The target is the major sperm protein of Caenorhabditis: MAQSVPPGDIQTQPNAKIVFNAPYDDKHTYHIKVINSSARRIGYGIKTTNMKRLGVDPPCGVLDPKEAVLLAVSCDAFAYGQEDTNNDRITVEWTNTPDGAAKQFRREWFQGDGMVRRKNLPIEYNP

The starting design was a minibinder of 63 residues: SRRRERLAEIVRERLQPIADRAGEEPEITPEEAQASRGADRIVYDLSIFLGDEVVNLRIEVRD

Co-folded model of the target and the binder:
């Protein structure tokens, strides 16, 4: 029954984009916040456009209603100005957890017939 | 620790006027940078949460 209900909203901080700052000759790690603003427990996962250079920790989890999590978003050193970073982003994916499920992330929640919602956060690199 | 106290002082001095205008206290998530130049300094990456905005800064703190 609960699996057929569309997931409610999340909020992110920052709301629109993630900004990194030069120089890019070593690793940078900043944080974002994801808030489950809905009335149901959700499972979430994070994807990036470049899994070798961009990292997110934790990469997945479970949030009760109104619960928030801080995610470490990192970018390894790279040749700024030589790589094409115009489409760099992270994507937050989330779905309702099944009724009665333990509060422990399960990848299969994203592989069934339940609705998965997504929010993109583009990454901007200040020169 | 002494470095953490020094970091808090720097952040307060630089951000308090902005926080005062916004009417809320910032939440700050320091992360020590992996690469540091010299033995007497630490480089931090900070995310500073003010409402729906996040300001990312890199700050060098000397002992």
């Amino acid at each position: 029954m609960a699996q057929s209900v569309p997931p409610g909203d999340i909020q992110t901080q920052p709301n629109a984009k993630i900004v990194f700052n030069a120089p890019y000759d070593d690793k940078h790690t900043y944080h974002i916040k994801v808030i489950n603003s809905s009335a149901r427990r959700i499972g979430y996962g994070i994807k990036t456009t470049n899994m070798k250079r961009l990292g997110v920790d934790p990469p997945c989890g479970v949030l009760d209603p109104k619960e928030a999590v801080l995610l470490a978003v990192s970018c390894d050193a790279f040749a700024y100005g030589q790589e094409d970073t115009n489409n760099d982003r992270i994507t937050v994916e989330w779905t309702n957890t099944p009724d009665g499920a333990a509060k422990q992330f399960r990848r299969e929640w994203f592989q069934g017939d339940g609705m998965v919602r997504r929010k993109n956060l583009p990454i901007e690199y200040n020169p | 620790s002494r470095r953490r106290e020094r970091l808090a002082e720097i952040v307060r001095e630089r951000l308090q006027p902005i926080a005062d205008r916004a009417g809320e206290e910032p939440e700050i998530t320091p992360e020590e940078a992996q690469a540091s130049r010299g033995a007497d300094r630490i480089v931090y990456d900070l995310s500073i949460f003010l409402g729906d905005e996040v300001v990312n800064l890199r700050i060098e703190v000397r002992d």

The site lay along the target's strand from His28 to Lys33, together with its loop residues Pro14, Asp26 and Lys27 and nearby strand residues Gln13, Val19, Asn21 and Leu70. The binder met this surface with three strands. At one end, its Glu27 formed a salt bridge with target Lys33, and at the other, its Arg58 paired with target Asp26. All structures and outcomes here were computed from modelled interfaces, not measured.

The first design combined D45I and L57M. Binder Asp45, on strand 2, had hydrogen-bonded to the backbone of target Thr29 and rested against Tyr30, while binder Leu57, on strand 3, only grazed target Asn21 and Tyr30. The binder was predicted to lose affinity relative to the start, which was retained. No reliable pose emerged. Isoleucine cannot make a side-chain hydrogen bond, a plausible cost, though the two mutations were not separated.

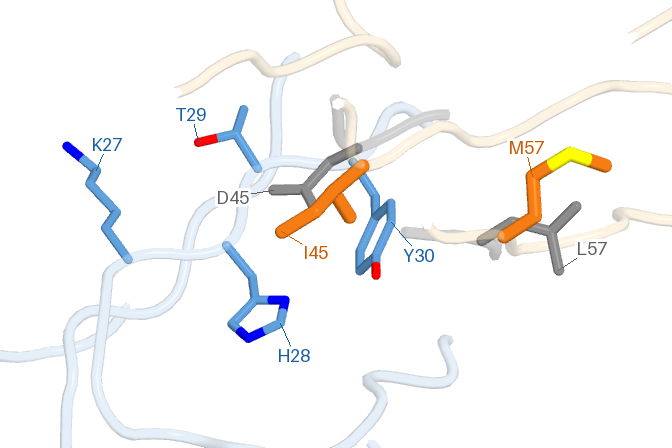
D45I and L57M, laid onto the earlier pose near target Thr29 and Tyr30, with old side chains gray, new ones orange and target residues blue. These views use one predicted model apiece and draw its polar contacts as dashes; some don't hold up in repeat predictions, and the text doesn't count them.

Next came T29V on strand 1 and S47T on strand 2. Binder Thr29 had hydrogen-bonded to target His31 and touched both it and Leu70, while binder Ser47 lay against that histidine and bonded to its backbone. Versus the start, this variant was predicted to be the stronger binder, and it became the best design so far. Val29 still touched target His31, and Thr47 preserved serine's contacts. Binder Asp45 gained packing against target Thr29, while binder Gly51 lost a backbone hydrogen bond to target Gln13. Threonine's branched side chain may have steadied the strand while keeping the useful hydroxyl.

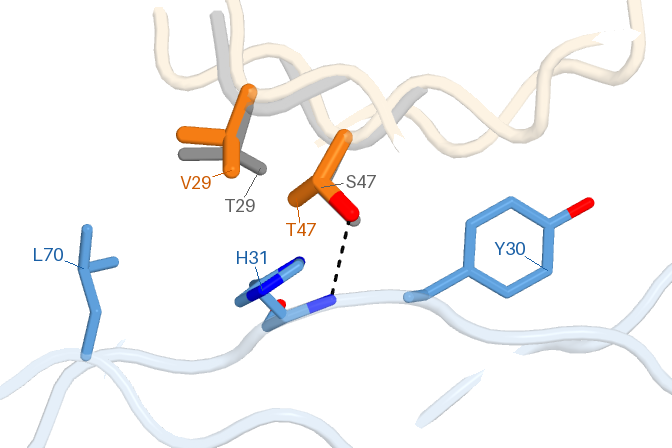
T29V and S47T beside target Tyr30, His31 and Leu70.

E31R and A33M both altered strand 1, where Glu31 had leaned on target Thr29 and Ala33 had brushed target Asp26. The computed verdict was strongly destabilizing for binding, and both were dropped. The variant could not be placed with confidence, so its contacts offered no explanation.

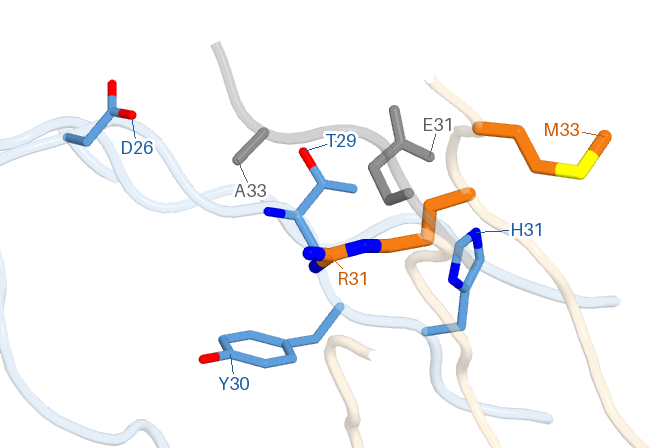
E31R and A33M near target Asp26, Thr29, Tyr30 and His31.

T47W and V54F introduced aromatic rings. Binder Thr47 had bonded to the backbone of target His31, and Val54, on strand 3, had sat against target Gln13 and Pro14. The modelled grip was far looser than that of the best design so far, and neither mutation was kept. There was no dependable pose, but one or both rings may have been too bulky for the space.

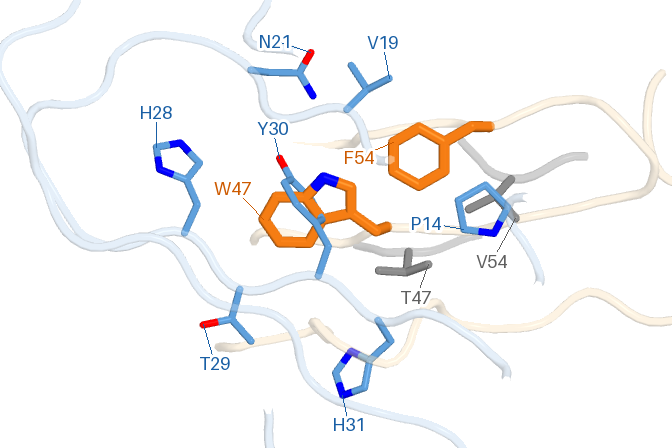
T47W and V54F, laid onto the earlier pose near target Pro14, Val19, Tyr30 and His31.

In the design with Q34R and L57R, the outgoing Gln34 on strand 1 had made no lasting target contact, and Leu57 had only skimmed target Asn21 and Tyr30. The prediction was an affinity gain, and both were carried forward. Arg34 formed a salt bridge with target Asp26, whereas Arg57 hardly reached target Tyr30. Packing was lost between binder Asp45 and target Thr29, and between binder Phe49 and target His31. The new charge pair is a likely contributor, although it was not tested alone.

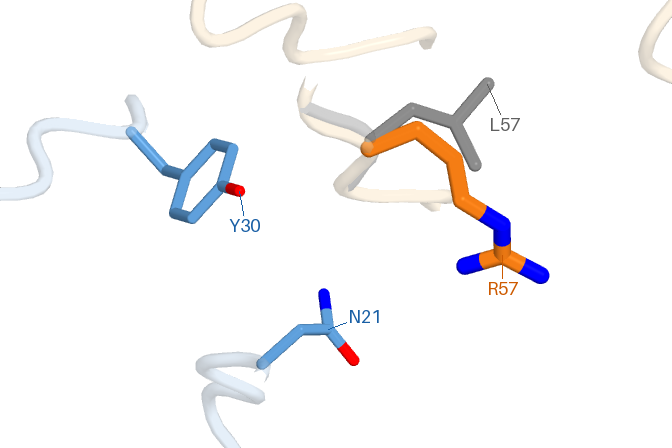
L57R beside target Asn21 and Tyr30.

L15Y, E31Y and L46V arrived together. Leu15, in the binder's helix, had no persistent contact, Glu31 rested on target Thr29, and Leu46, on strand 2, grazed target Tyr30. After these mutations, the binder was expected to gain affinity over the best design so far, and all three were kept. Tyr31 lay against target Thr29 and His31, and binder Asp45 recovered its packing on target Thr29. Tyr15 and Val46 added no contacts. The broad ring at position 31 may have covered the target strand better, while valine may have favored the binder's own strand conformation.

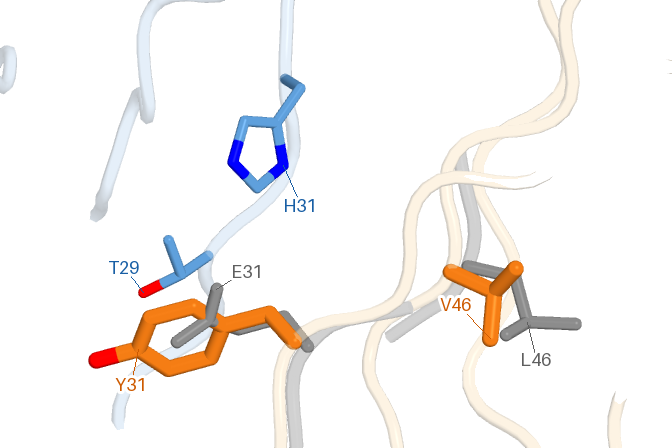
E31Y and L46V with target Thr29 and His31.

A8D, in the helix, and D40R, in a loop, replaced binder residues that had no regular contact with the target. This variant was predicted to bind more strongly than the best design so far and took its place. Neither new residue engaged the target, and binder Tyr31 lost its contact with target His31, so the contacts do not explain the gain.

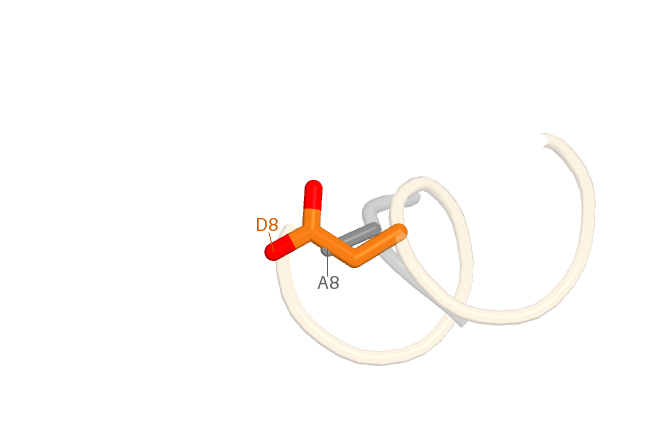
A8D, with no target residue close enough to be drawn.

R34Q, V46L and R57L restored three starting residues. Arg34 had paired with target Asp26, while Val46 and Arg57 had brushed target Tyr30, the arginine also grazing Asn21. The change was computed to destabilize binding and was not adopted. Gln34 hydrogen-bonded to target Asp26, the leucines stayed marginal, and binder Tyr31 regained target His31. A neutral hydrogen bond may have been a poor substitute for the salt bridge.

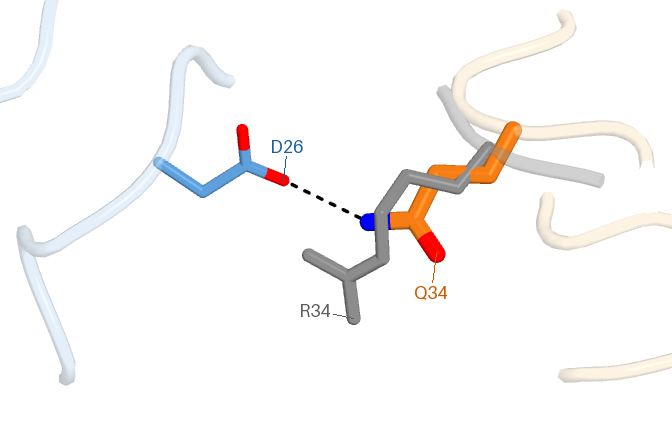
R34Q beside target Asp26.

Another design combined D45F, F49Y and R58G. Asp45 had lain along target His28, Thr29 and Tyr30, bonding to the Thr29 backbone. Phe49, on strand 2, had nestled against target Gln13, Lys33 and Leu70. Arg58, on strand 3, had engaged the target's Asp26, Lys27 backbone and His28. The predicted grip was much looser than before, and the design was set aside. No trustworthy pose was found. Removing the polar side chains at positions 45 and 58 probably hurt, though the tyrosine may have contributed too.

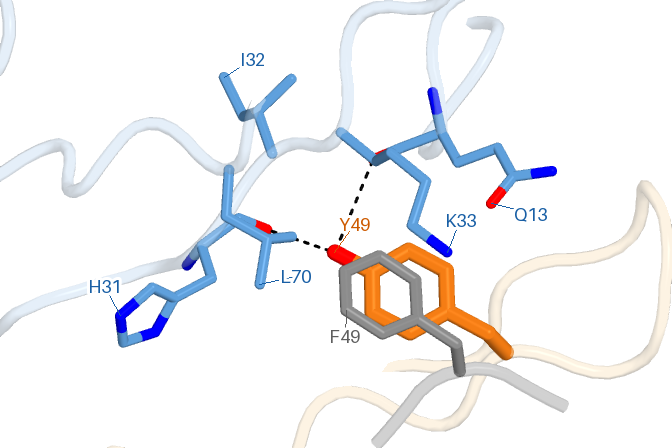
F49Y among target Gln13, His31, Ile32, Lys33 and Leu70.

V29T and N56D each swapped in a side chain of similar shape. Binder Val29 had touched target His31 and Leu70. Asn56, on strand 3, had hydrogen-bonded to the backbone of target Val19, bonded through its own backbone to target Asn21, and rested on target Tyr30. A large affinity loss was predicted, and neither was retained. Asp56 kept the packing but lost the hydrogen bonds. Binder Thr29 touched only target His31, and binder Gly51 regained its bond to target Gln13. Asparagine can donate a hydrogen bond to a backbone carbonyl and charged aspartate cannot, which may explain much of the loss.

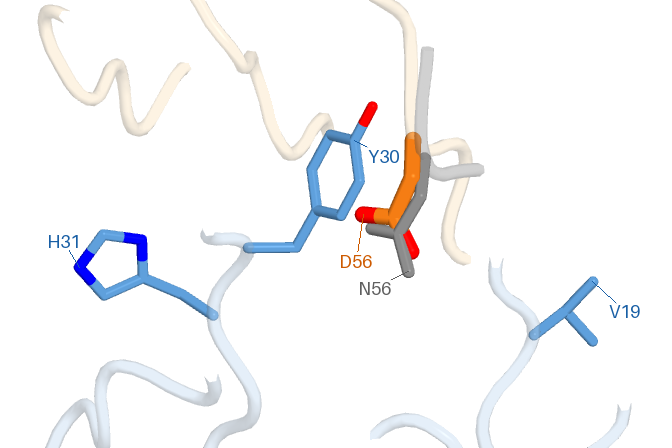
N56D near target Val19, Tyr30 and His31.

D45M and N56E replaced the side chains that bonded to the target backbone at Thr29 and Val19, respectively. The binder was expected to lose a great deal of affinity, so the best design so far stood. Its pose was uncertain, but methionine is a poor hydrogen-bond partner and glutamate lacks asparagine's donor, so both links may have failed.

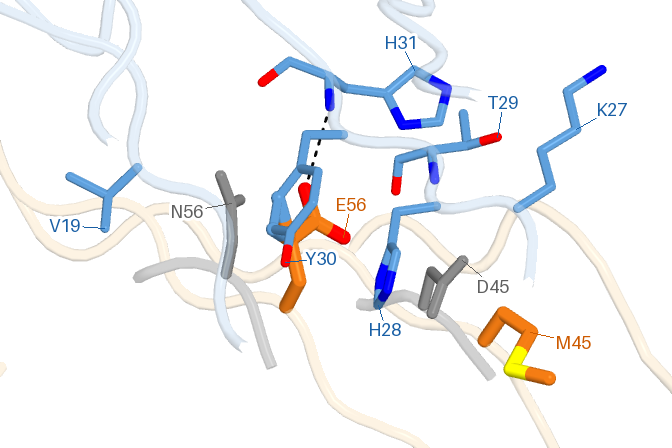
D45M and N56E with target Val19 and Lys27 through His31.

Y31Q and R57H followed. Binder Tyr31 had rested on target Thr29, and Arg57 had lightly touched target Asn21 and Tyr30. Versus the best design so far, this variant was modelled as the weaker binder and was discarded. Gln31 still met target Thr29, His57 remained peripheral, and binder Phe49 picked up target Ile32. These contacts give no clear reason, though glutamine offers less flat surface than tyrosine.

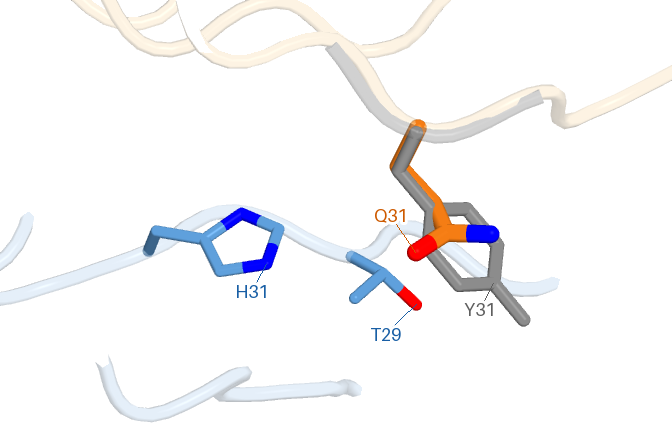
Y31Q beside target Thr29 and His31.

R34P and V46L changed the arginine paired with target Asp26 and the valine that skimmed target Tyr30. The computed effect was destabilizing for binding, and both were left behind. Pro34 made only glancing contact with target Lys27, Leu46 stayed marginal, and binder Tyr31 reached target His31. Losing the salt bridge again looked costly, and proline suits strands poorly, but V46L had also accompanied the earlier loss and could share the blame.

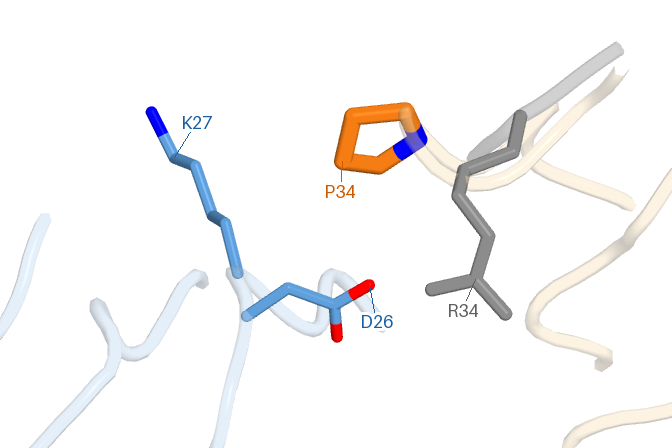
R34P near target Asp26 and Lys27.

P30Q and Y31Q altered neighbors on strand 1, where Pro30 had grazed target His31 and Tyr31 had lain against target Thr29. The predicted grip was looser than before, so neither was kept. The glutamines made much the same contacts, and binder Phe49 added target Ile32. A second loss involving Y31Q suggested that the ring mattered, without isolating it.

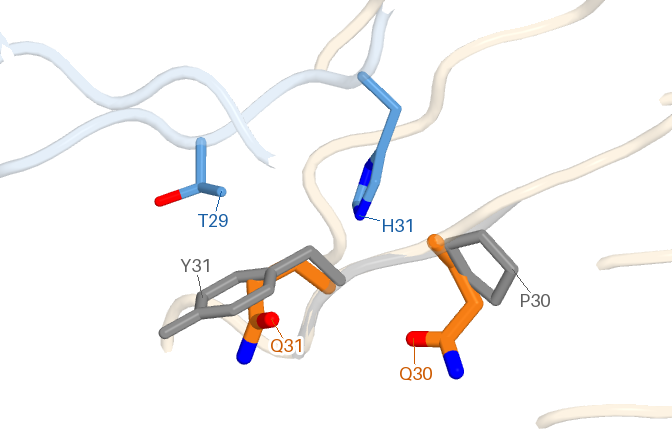
P30Q and Y31Q beside target Thr29 and His31.

T47S removed a methyl group and F49Y added a hydroxyl. Thr47 had touched target His31 and bonded to its backbone, and Phe49 had sat against target Gln13, Lys33 and Leu70. The prediction was a steep drop in affinity, and both were rejected. No reliable pose was obtained. Serine had made threonine's contacts in the starting design, so suspicion falls on placing a polar hydroxyl near target Leu70, although the missing methyl could also matter.

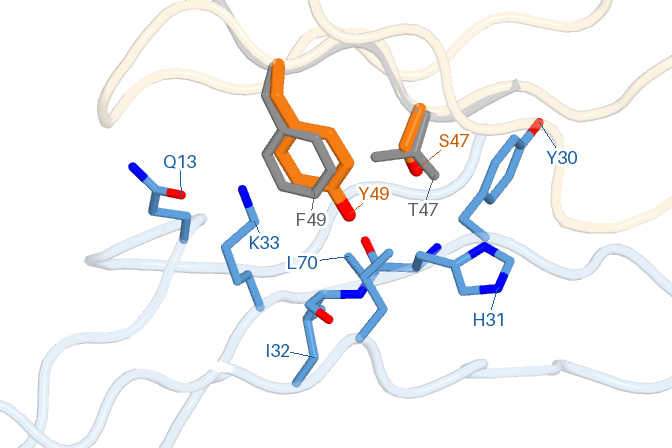
T47S and F49Y, laid onto the earlier pose near target Gln13, His31, Lys33 and Leu70.

D45K and R58M changed two charged residues. Asp45 had bonded to the backbone of target Thr29, and Arg58 had reached target Asp26, Lys27 and His28. The binder was predicted to lose much affinity relative to the best design so far, which stayed in place. The variant had no well-defined pose. Lysine cannot accept a hydrogen bond as aspartate does, and methionine cannot form a salt bridge, so either could have been responsible.

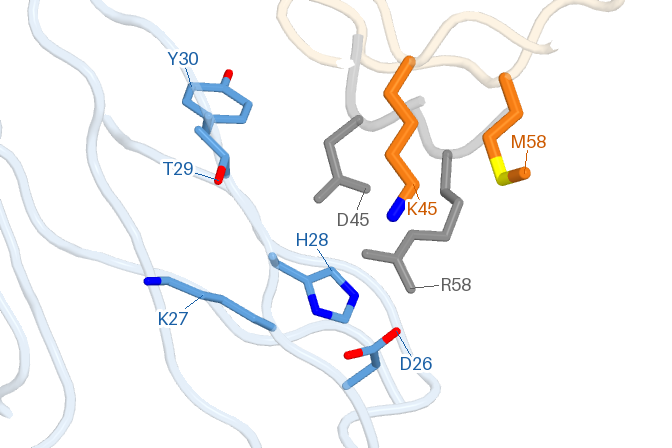
D45K and R58M with target Asp26 through Tyr30.

R34Q and D45P replaced a salt-bridge partner of target Asp26 and the aspartate lying along target His28 to Tyr30. This variant was predicted to be by far the weaker binder, and the best design so far was unchanged. Gln34 now lay against target Lys27, His28 and Thr29, hydrogen-bonding to the last, while Pro45 touched only target Tyr30. Binder Tyr31 and Phe49 gained packing, but binder Arg58 lost its bond to the backbone of target Lys27. Proline may have distorted strand 2, and the added contacts apparently could not replace those lost.

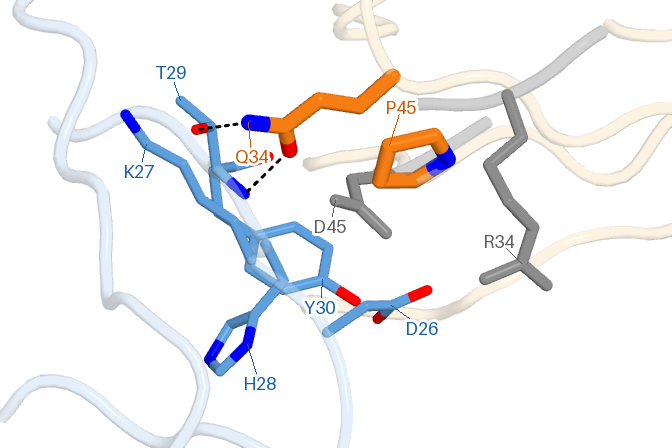
R34Q and D45P with target Asp26 through Tyr30.

The best design overall was the one completed by A8D and D40R, which also carried L15Y, T29V, E31Y, Q34R, L46V, S47T and L57R. It had a confidently modelled interface and was predicted to bind far better than the start.

Its sequence was: SRRRERLDEIVRERYQPIADRAGEEPEIVPYEARASRGARRIVYDVTIFLGDEVVNRRIEVRD

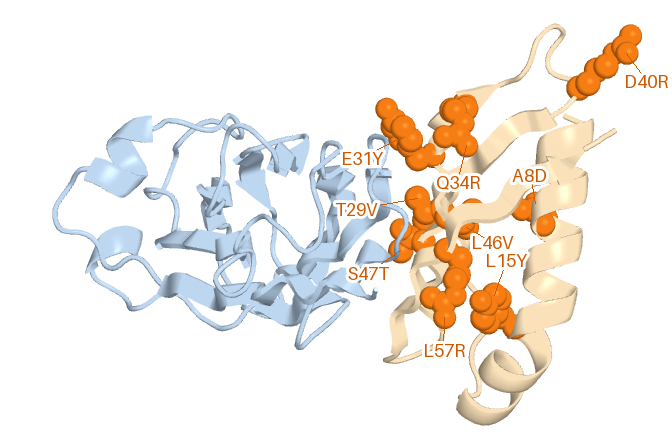
The final complex, with the target pale blue, the binder pale orange and side chains that differ from the start as orange spheres.

For this target, the predictions favored a binder that hydrogen-bonds to exposed backbone through short polar side chains: Asp45 to target Thr29, Thr47 to target His31, and Asn56 to target Val19. They favored positive charge near target Asp26, supplied by binder Arg34 and Arg58. Binder Glu27 paired with target Lys33 at the other end but was never varied. The preferred packing came from compact valines at binder positions 29 and 54, a tyrosine at 31 over target Thr29, and a phenylalanine at 49 against target Gln13, Lys33 and Leu70. The predictions disfavored designs that replaced binder Asp45, made position 56 acidic, removed Arg34 or Arg58, put large rings at 47 and 54, placed glutamine or arginine at 31, or added a hydroxyl to Phe49. Because mutations always came in groups, each preference at a single position remains an inference.